Biochemist: The target is a DUF6751 family protein from Faecalitalea cylindroides, or possibly one domain of it, and the design is an 84-residue minibinder.

Target: MPNPNYTHTITLFHKTIVDKKEVWKASVLSNCFYKCETTVSQNGTDVTKSNTYTVRIPQVSIDVSMDDIIVYGSVNDEIGQGMNATQLLHKYKPDAFRVTSISDNTRYRFGKHIRLGG

Starting design: MSEQERVEIAKRWIERDYKEYGFKVDSIEFKAEKSKTELEFIANLTDEKGKTGYVILEVEFPTPDSADNQSVFMDGANGADFFN

Computed backbone of the complex, before any changes:
């Protein structure tokens, strides 16, 4: 039975370096898991609010690295034609994030996926 | 649903899945409520050859009050040679 929470579509903006320049490739990935949770922390009188993002991609060969950008849904923007990565994040906030952690769960016999955090 | 109710439901999902995969489920330890929709567990398993190991599991609920979906994600184990 397929995992019932793999129902989301995301767009992955993957950064590479070609001839000493950043080149971004957008890929629309279906059947992923996407979650955004607001965490409120109180330490004495200080209140901190942050969004925590989790994406799980049930594929074993996805080119993804730190500082890539995930946007919820299927979008057709391109980074590099009058839009930079910061502008893309702003455009889709809070439905976009920069990848800050990667967990490779593809080396096991079952439950294979890549978990991305931001 | 209460945290304890979600924990009990999640343990049944874990036990069902890992028995179907061919393991004896020796124990399931609730580790943390990461949110009302995400619980973390460690399951201790014995494979068909009698080798023991564990998996780190994240169980996702669709809402805090719904158990309509089964969503057990493996986020770690005690080594690839146990599960490769």
């Amino acid at each position: 039975m397929p995992n019932p929470n793999y129902t989301h579509t995301i767009t992955l903006f993957h950064k590479t370096i070609v001839d000493k320049k950043e080149v971004w490739k957008a890929s629309v990935l279906s059947n992923c898991f996407y979650k955004c949770e607001t965490t409120v922390s109180q330490n004495g009188t200080d209140v901190t609010k942050s969004n925590t993002y989790t994406v799980r991609i049930p594929q074993v060969s996805i080119d993804v690295s730190m500082d890539d950008i995930i946007v919820y849904g299927s979008v057709n923007d391109e980074i590099g034609q009058g839009m930079n990565a910061t502008q893309l994040l702003h455009k889709y906030k809070p439905d976009a994030f920069r990848v800050t952690s990667i967990s490779d769960n593809t080396r096991y016999r079952f439950g294979k996926h890549i978990r991305l955090g931001g | 649903m209460s945290e304890q109710e979600r924990v009990e439901i999640a343990k049944r999902w874990i036990e069902r899945d890992y028995k179907e995969y061919g393991f004896k489920v020796d124990s399931i330890e609730f580790k943390a409520e990461k949110s009302k929709t995400e619980l973390e567990f460690i399951a201790n398993l014995t494979d068909e050859k009698g080798k023991t190991g564990y998996v780190i599991l994240e169980v996702e609920f669709p809402t805090p009050d719904s158990a309509d979906n089964q969503s057990v994600f493996m986020d770690g184990a005690n080594g690839a040679d146990f599960f490769n």

How do they sit together?

Structural biologist: All structures and effects here are computed by a prediction model, not measured in a lab. The binder's fourth strand runs along the site. Its S71 hydrogen-bonds to target N5, F73 lies against target N3, Y6, F33 and R56, and M74 and A77 rest on target Y108, as does F83 from the following loop.

The binder's acidic E38, E60 and D75 pair with a basic patch formed by target K35, R56 and R115. Binder S35 and T37 hydrogen-bond to target E37, while binder Y18, Y21 and F23 gather around target F110.

Biochemist: With this design as the template, what does E60D do in the binder's third strand?

Structural biologist: It is predicted to be harmless. The shorter acid still touches target F33 and pairs with target K35, but no longer reaches target R56. Binder E38 also loses its salt bridge to R56, and binder D75 its bridge to target R115, so those pairings seem dispensable here. The template stays as it is.

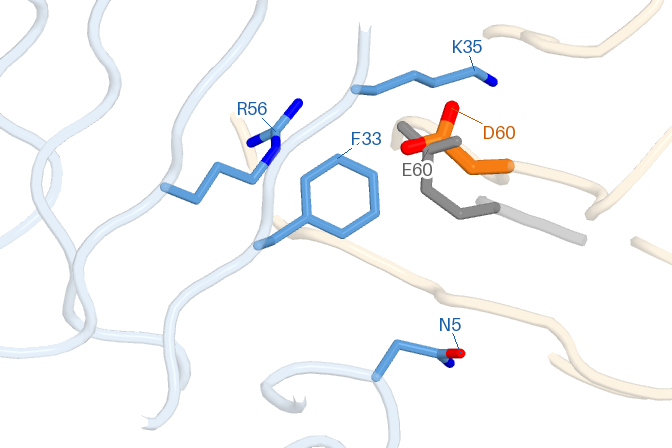
E60D beside target N5, F33, K35 and R56, with the old side chain gray, the new one orange and target residues blue. Here and below, any dashes link polar atoms that lie close in one sampled model; the text counts only contacts that most of the models share.

Biochemist: What about F23N, in the loop after the first helix?

Structural biologist: Predicted affinity is about the same. The phenyl ring lies against target F110, whereas the small, polar asparagine only grazes it. That aromatic contact apparently contributes little, and the template keeps F23.

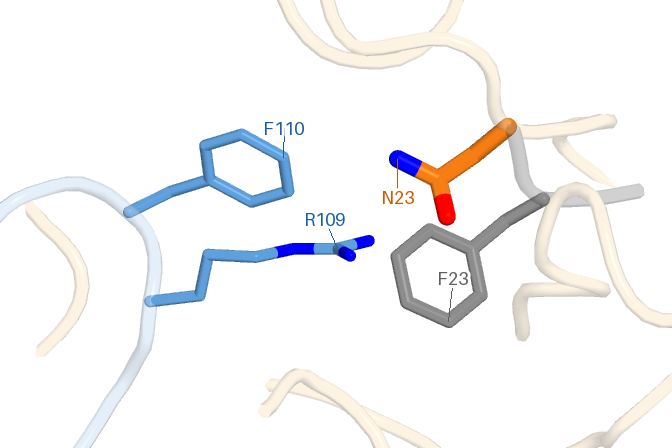
F23N with target R109 and F110.

Biochemist: And A80V, in the C-terminal loop?

Structural biologist: It is predicted to be tolerated, with no gain, so it is not kept. Alanine only brushes target R107 and Y108, and valine finds no lasting partner. Binder F82 settles onto Y108, while binder T37 loses its hydrogen bond to target E37.

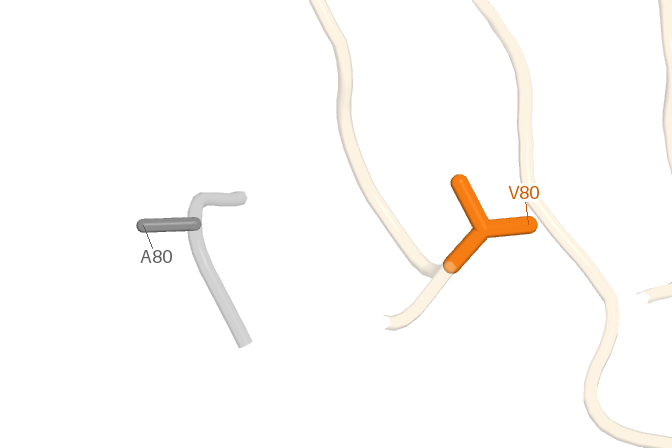
A80V, with the old binder laid onto the new pose and no target residue close enough to draw.

Biochemist: How does a mutant combining E60D, V72I, M74V and F83P fare?

Structural biologist: It is predicted to stabilize the complex and becomes the template. In the fourth strand, I72 makes a backbone hydrogen bond to target N3, which valine hardly touched. V74 keeps methionine's contact with target Y108, adds target G111, and makes a backbone hydrogen bond to target N105. Beta-branched residues favor an extended chain, so V74 may help align the strand, though no single substitution can take the credit.

D60 behaves as before, and P83 gives up the phenylalanine's contact with Y108. Binder D47 and E48 gain salt bridges to target R109, while binder Y18 leaves target F110 and binder E38 loses target R115.

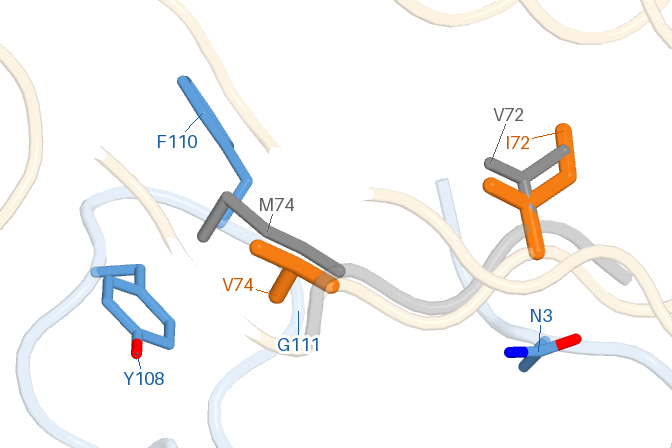
M74V and V72I with target N3, Y108, F110 and G111.

Biochemist: What happens with Y21L in the first helix and S71F in the fourth strand?

Structural biologist: The pair is predicted to be harmful and is dropped. Leucine touches target M1 and F110 just as tyrosine does. Serine's hydrogen bonds to target N3 and N5, however, give way to a ring lying against N5 and target F33. Binder E58 gains a salt bridge to target R56, but binder D47 loses target R109 and V74 loses target G111. The missing hydroxyl is a plausible cause, although two positions change together.

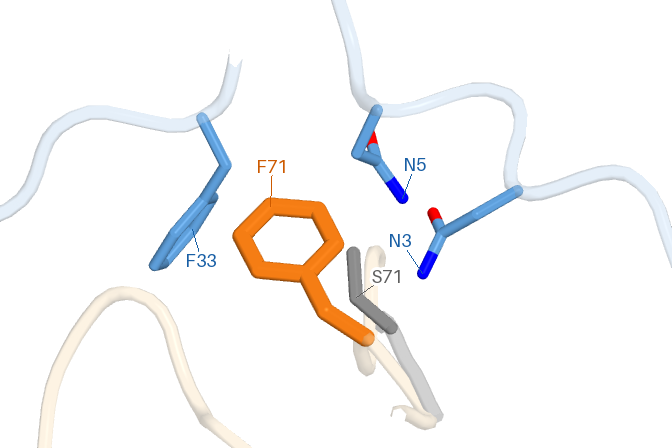
S71F with target N3, N5 and F33.

Biochemist: And S71F paired with P83E?

Structural biologist: Predicted affinity is lower than the template's, so neither is kept. F71 rests on target N5 without serine's hydrogen bonds, and binder F73 shifts from target N3 to N5. In the terminal loop, glutamate merely skims target R107, Y108 and R109, where proline has no stable contact. Binder D47 again loses R109. Suspicion falls on the shared S71F.

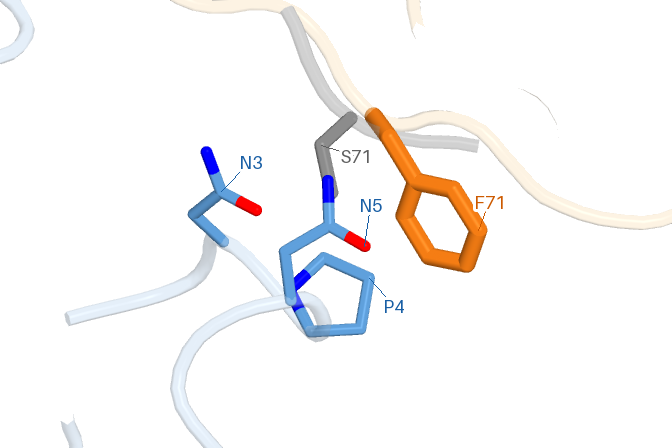
S71F with target N3, P4 and N5.

Biochemist: What about the loop substitutions E48K, D81N, F82Y and N84S together?

Structural biologist: They are predicted to destabilize the complex, and the template stands. N81 gains a hydrogen bond between its backbone and that of target R109, and Y82 lies against target Y108; both original residues only brush R109. Position 84 stays clear of the target. Meanwhile, E48K removes a salt bridge to R109 and puts a positive charge in its place. That reversal may outweigh the new contacts, but it is not tested alone.

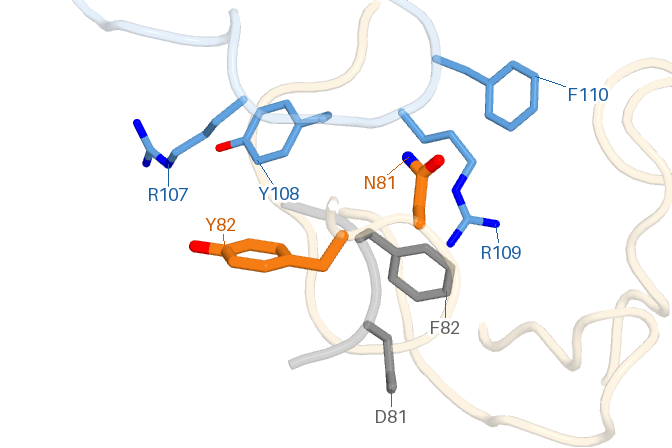
F82Y and D81N with target R107, Y108, R109 and F110.

Biochemist: What does Q70M do, just before the fourth strand?

Structural biologist: It is predicted to be helpful and joins the template. Glutamine only grazes target N3, P4 and N5, whereas M70 makes a backbone hydrogen bond to N5. Since this involves the main chain, methionine may act by changing how the loop sits. An unfavorable approach between binder E38 and target E37, both negative, also disappears, as does binder F73's contact with N3.

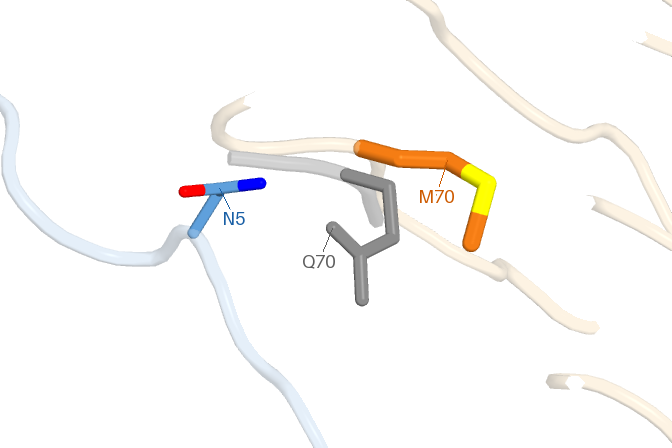
Q70M with target N5.

Biochemist: And S71F by itself on this template?

Structural biologist: It is predicted to be severely damaging, so serine stays. S71 nestles against target P4 and hydrogen-bonds to target N5. Phenylalanine does neither and lies against target F33 instead. Binder N69 also loses its backbone hydrogen bond to N5, though binder T37 gains packing against target E37. This substitution alone is enough to do the harm, probably because a bulky ring cannot fit the close, polar approach to the target's N-terminal segment.

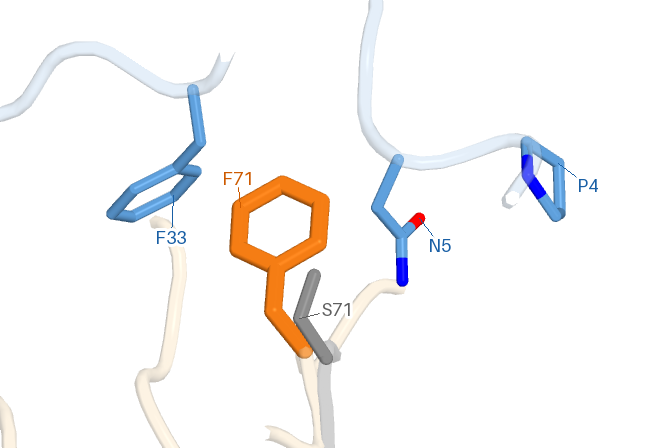
S71F with target P4, N5 and F33.

Biochemist: How about W13E with D17L, both in the first helix?

Structural biologist: Predicted affinity is higher, and both go into the template. Tryptophan has no lasting target contact and aspartate just grazes target M1; each replacement lightly touches target N3. Binder I72 now packs against N3 as well. The helix may be helping that segment settle, but such faint contacts do not really explain the gain or show which substitution matters.

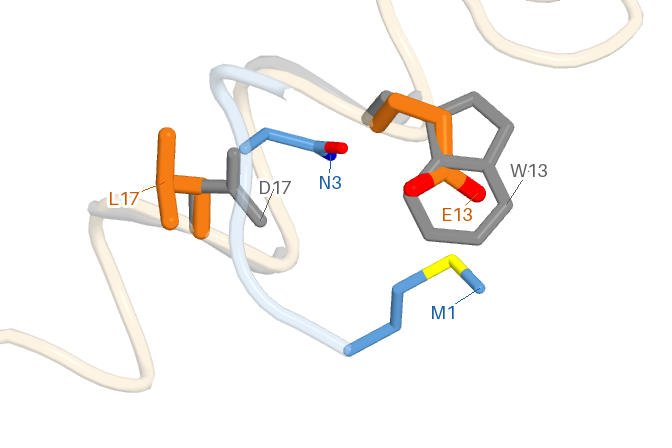
D17L and W13E with target M1 and N3.

Biochemist: What comes of S71K and V74L in the fourth strand?

Structural biologist: Together they are predicted to be very harmful and are discarded. Lysine hydrogen-bonds to the backbone of target P4 in place of N5's, and packs against N5 and target F33. Binder N69 and M70 lose their backbone bonds to N5, while I72 gains one and leaves target N3. Leucine keeps target Y108 but loses valine's contact with target G111 and its backbone bond to target N105.

Either could be responsible. Lysine and phenylalanine both disturb the bonding around N5, which suggests that size matters at position 71.

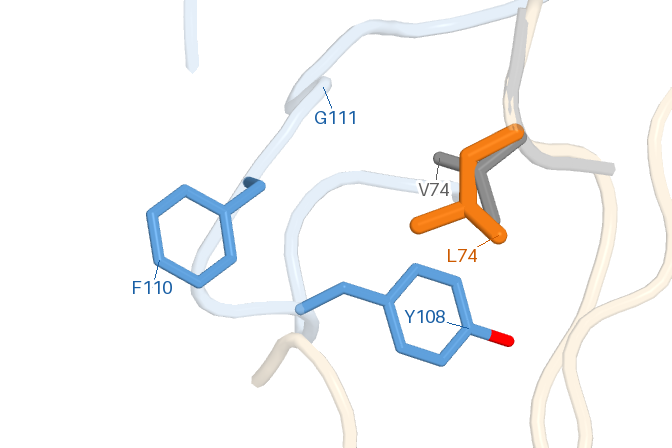
V74L with target Y108, F110 and G111.

Biochemist: What about D60E, M70P, G76Q and P83F in one mutant?

Structural biologist: Predicted affinity is far lower, so the template is unchanged. The model cannot place this binder reliably, leaving only the old contacts to go on. D60 pairs with target K35, M70 bonds to target N5, G76 brushes target Y108, and P83 by now shares a backbone hydrogen bond with target R109. Proline lacks an amide hydrogen and restricts the chain, making M70P a reasonable but unproven suspect.

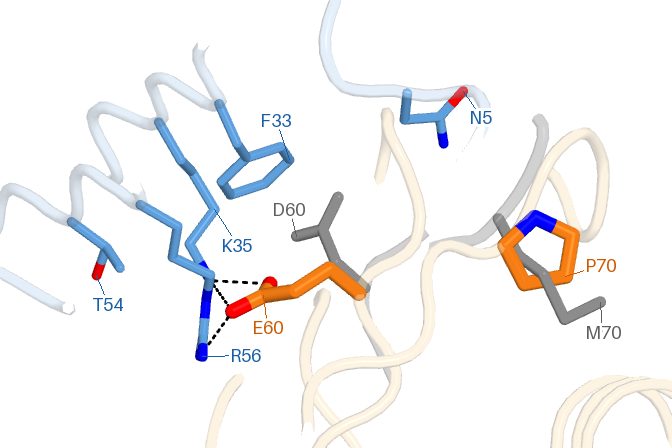
D60E and M70P with target N5, F33, K35, T54 and R56.

Biochemist: And D60L, V74Y, A77E and A80W?

Structural biologist: That set is predicted to destabilize the complex greatly and is not kept. No trustworthy binding position emerges. Leucine cannot replace D60's salt bridge to target K35. V74 and A77 fit against target Y108, with A80 at its fringe, so larger or charged replacements could crowd that surface. The blame cannot be divided among them.

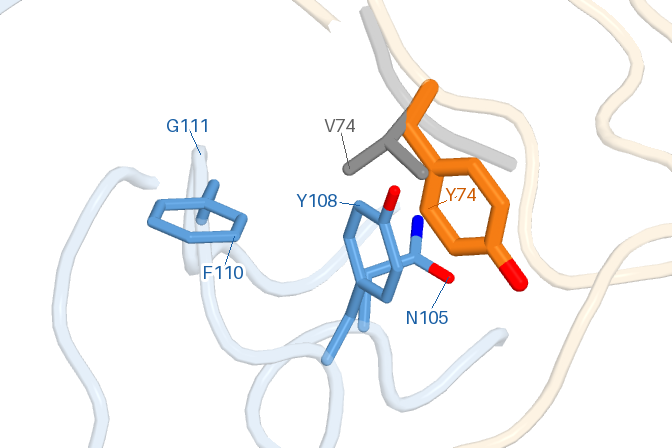
V74Y with target N105, Y108, F110 and G111.

Biochemist: How do R16K, I72L, G76E and P83E fare together?

Structural biologist: They are predicted to be highly damaging, and the template stays. Again the model is unsure where the binder sits. In the template, helix residue R16 only skims target M1 and N3, I72 packs against N3, G76 brushes target Y108, and P83 bonds to the backbone of target R109. Reshaping position 72 or adding an acid beside Y108 might disrupt the strand's fit, but that is conjecture.

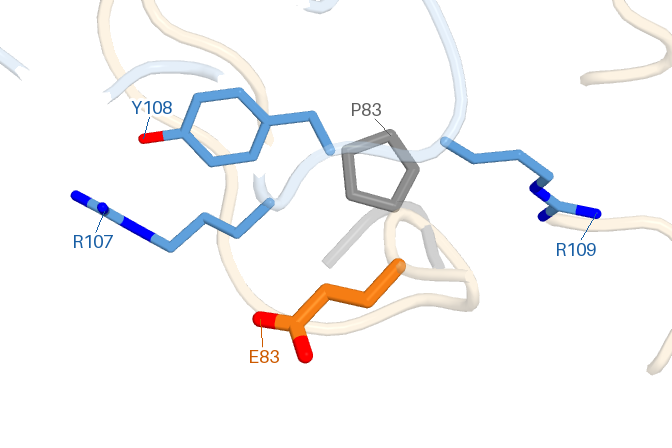
P83E with target R107, Y108 and R109, the mutant laid onto the earlier design's pose.

Biochemist: What about I72L with N84T at the C-terminus?

Structural biologist: Predicted affinity is much lower, so both are rejected. Leucine loses isoleucine's packing against target N3, and binder T37 loses its hydrogen bonds to target K35 and E37. Position 84 merely trades a glancing contact with target R109 for one with target R107. I72L therefore looks the likelier cause, perhaps because leucine lacks the beta branch that isoleucine and the original valine share.

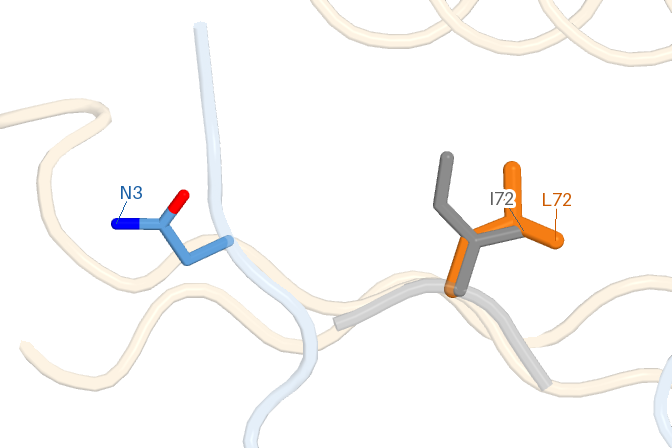
I72L with target N3.

Biochemist: And D75Y, in the fourth strand?

Structural biologist: It is predicted to be strongly harmful, so aspartate stays. D75 forms salt bridges with target R56 and R115 and hydrogen-bonds to target N105. Tyrosine, bulky and uncharged, only grazes N105, Y108 and R115 on the target, and neighboring V74 loses its backbone bond to N105. Binder E58 picks up both arginines, apparently without compensating. This suggests that the acid's placement matters as well as its charge.

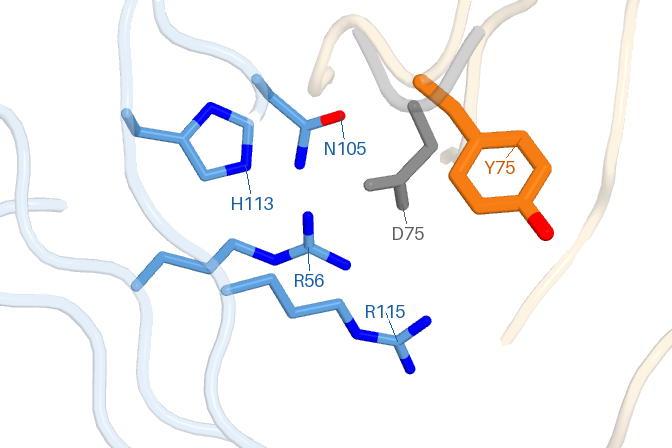
D75Y with target R56, N105, H113 and R115.

Biochemist: Which design is best overall?

Structural biologist: The one carrying W13E, D17L, E60D, Q70M, V72I, M74V and F83P. Its interface is modelled with confidence, and its predicted affinity is far higher than the starting design's.

Final design: MSEQERVEIAKREIERLYKEYGFKVDSIEFKAEKSKTELEFIANLTDEKGKTGYVILEVDFPTPDSADNMSIFVDGANGADFPN

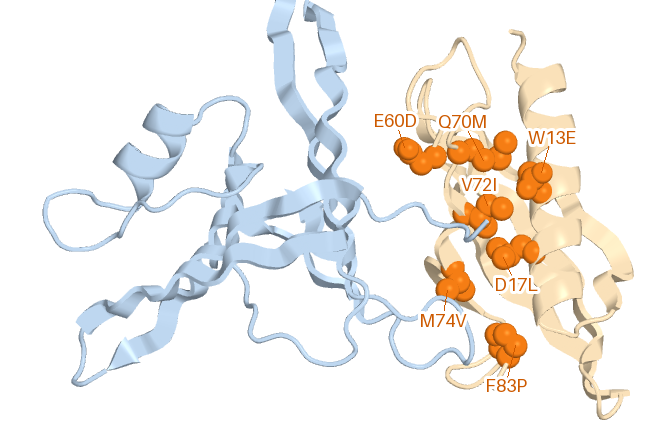
The final complex, with the target pale blue, the binder pale orange and side chains that differ from the start as orange spheres.

Biochemist: So what does this target want from a binder?

Structural biologist: The predictions favor a closely fitted fourth strand. The clearest evidence, from single substitutions, supports methionine over glutamine at 70, a small hydrogen-bonding serine at 71 against target P4 and N5, and aspartate at 75 facing target R56, R115 and N105. Combined mutants suggest beta-branched residues at 72 and 74, beside target N3 and Y108 respectively, and a small residue at 77. Binder F73 packs against target P4, Y6, F33, R56 and H113, but is never varied.

Around the strand, the predictions favor acids at binder 60 and, more tentatively, 48, opposite target K35 and R109. Binder positions 23 and 80 accept the single changes tried. Avoid bulk at 71 and swapping the acid at 75 for an aromatic ring, and be wary of proline at 70, leucine at 72, larger residues at 74 and a positive charge at 48.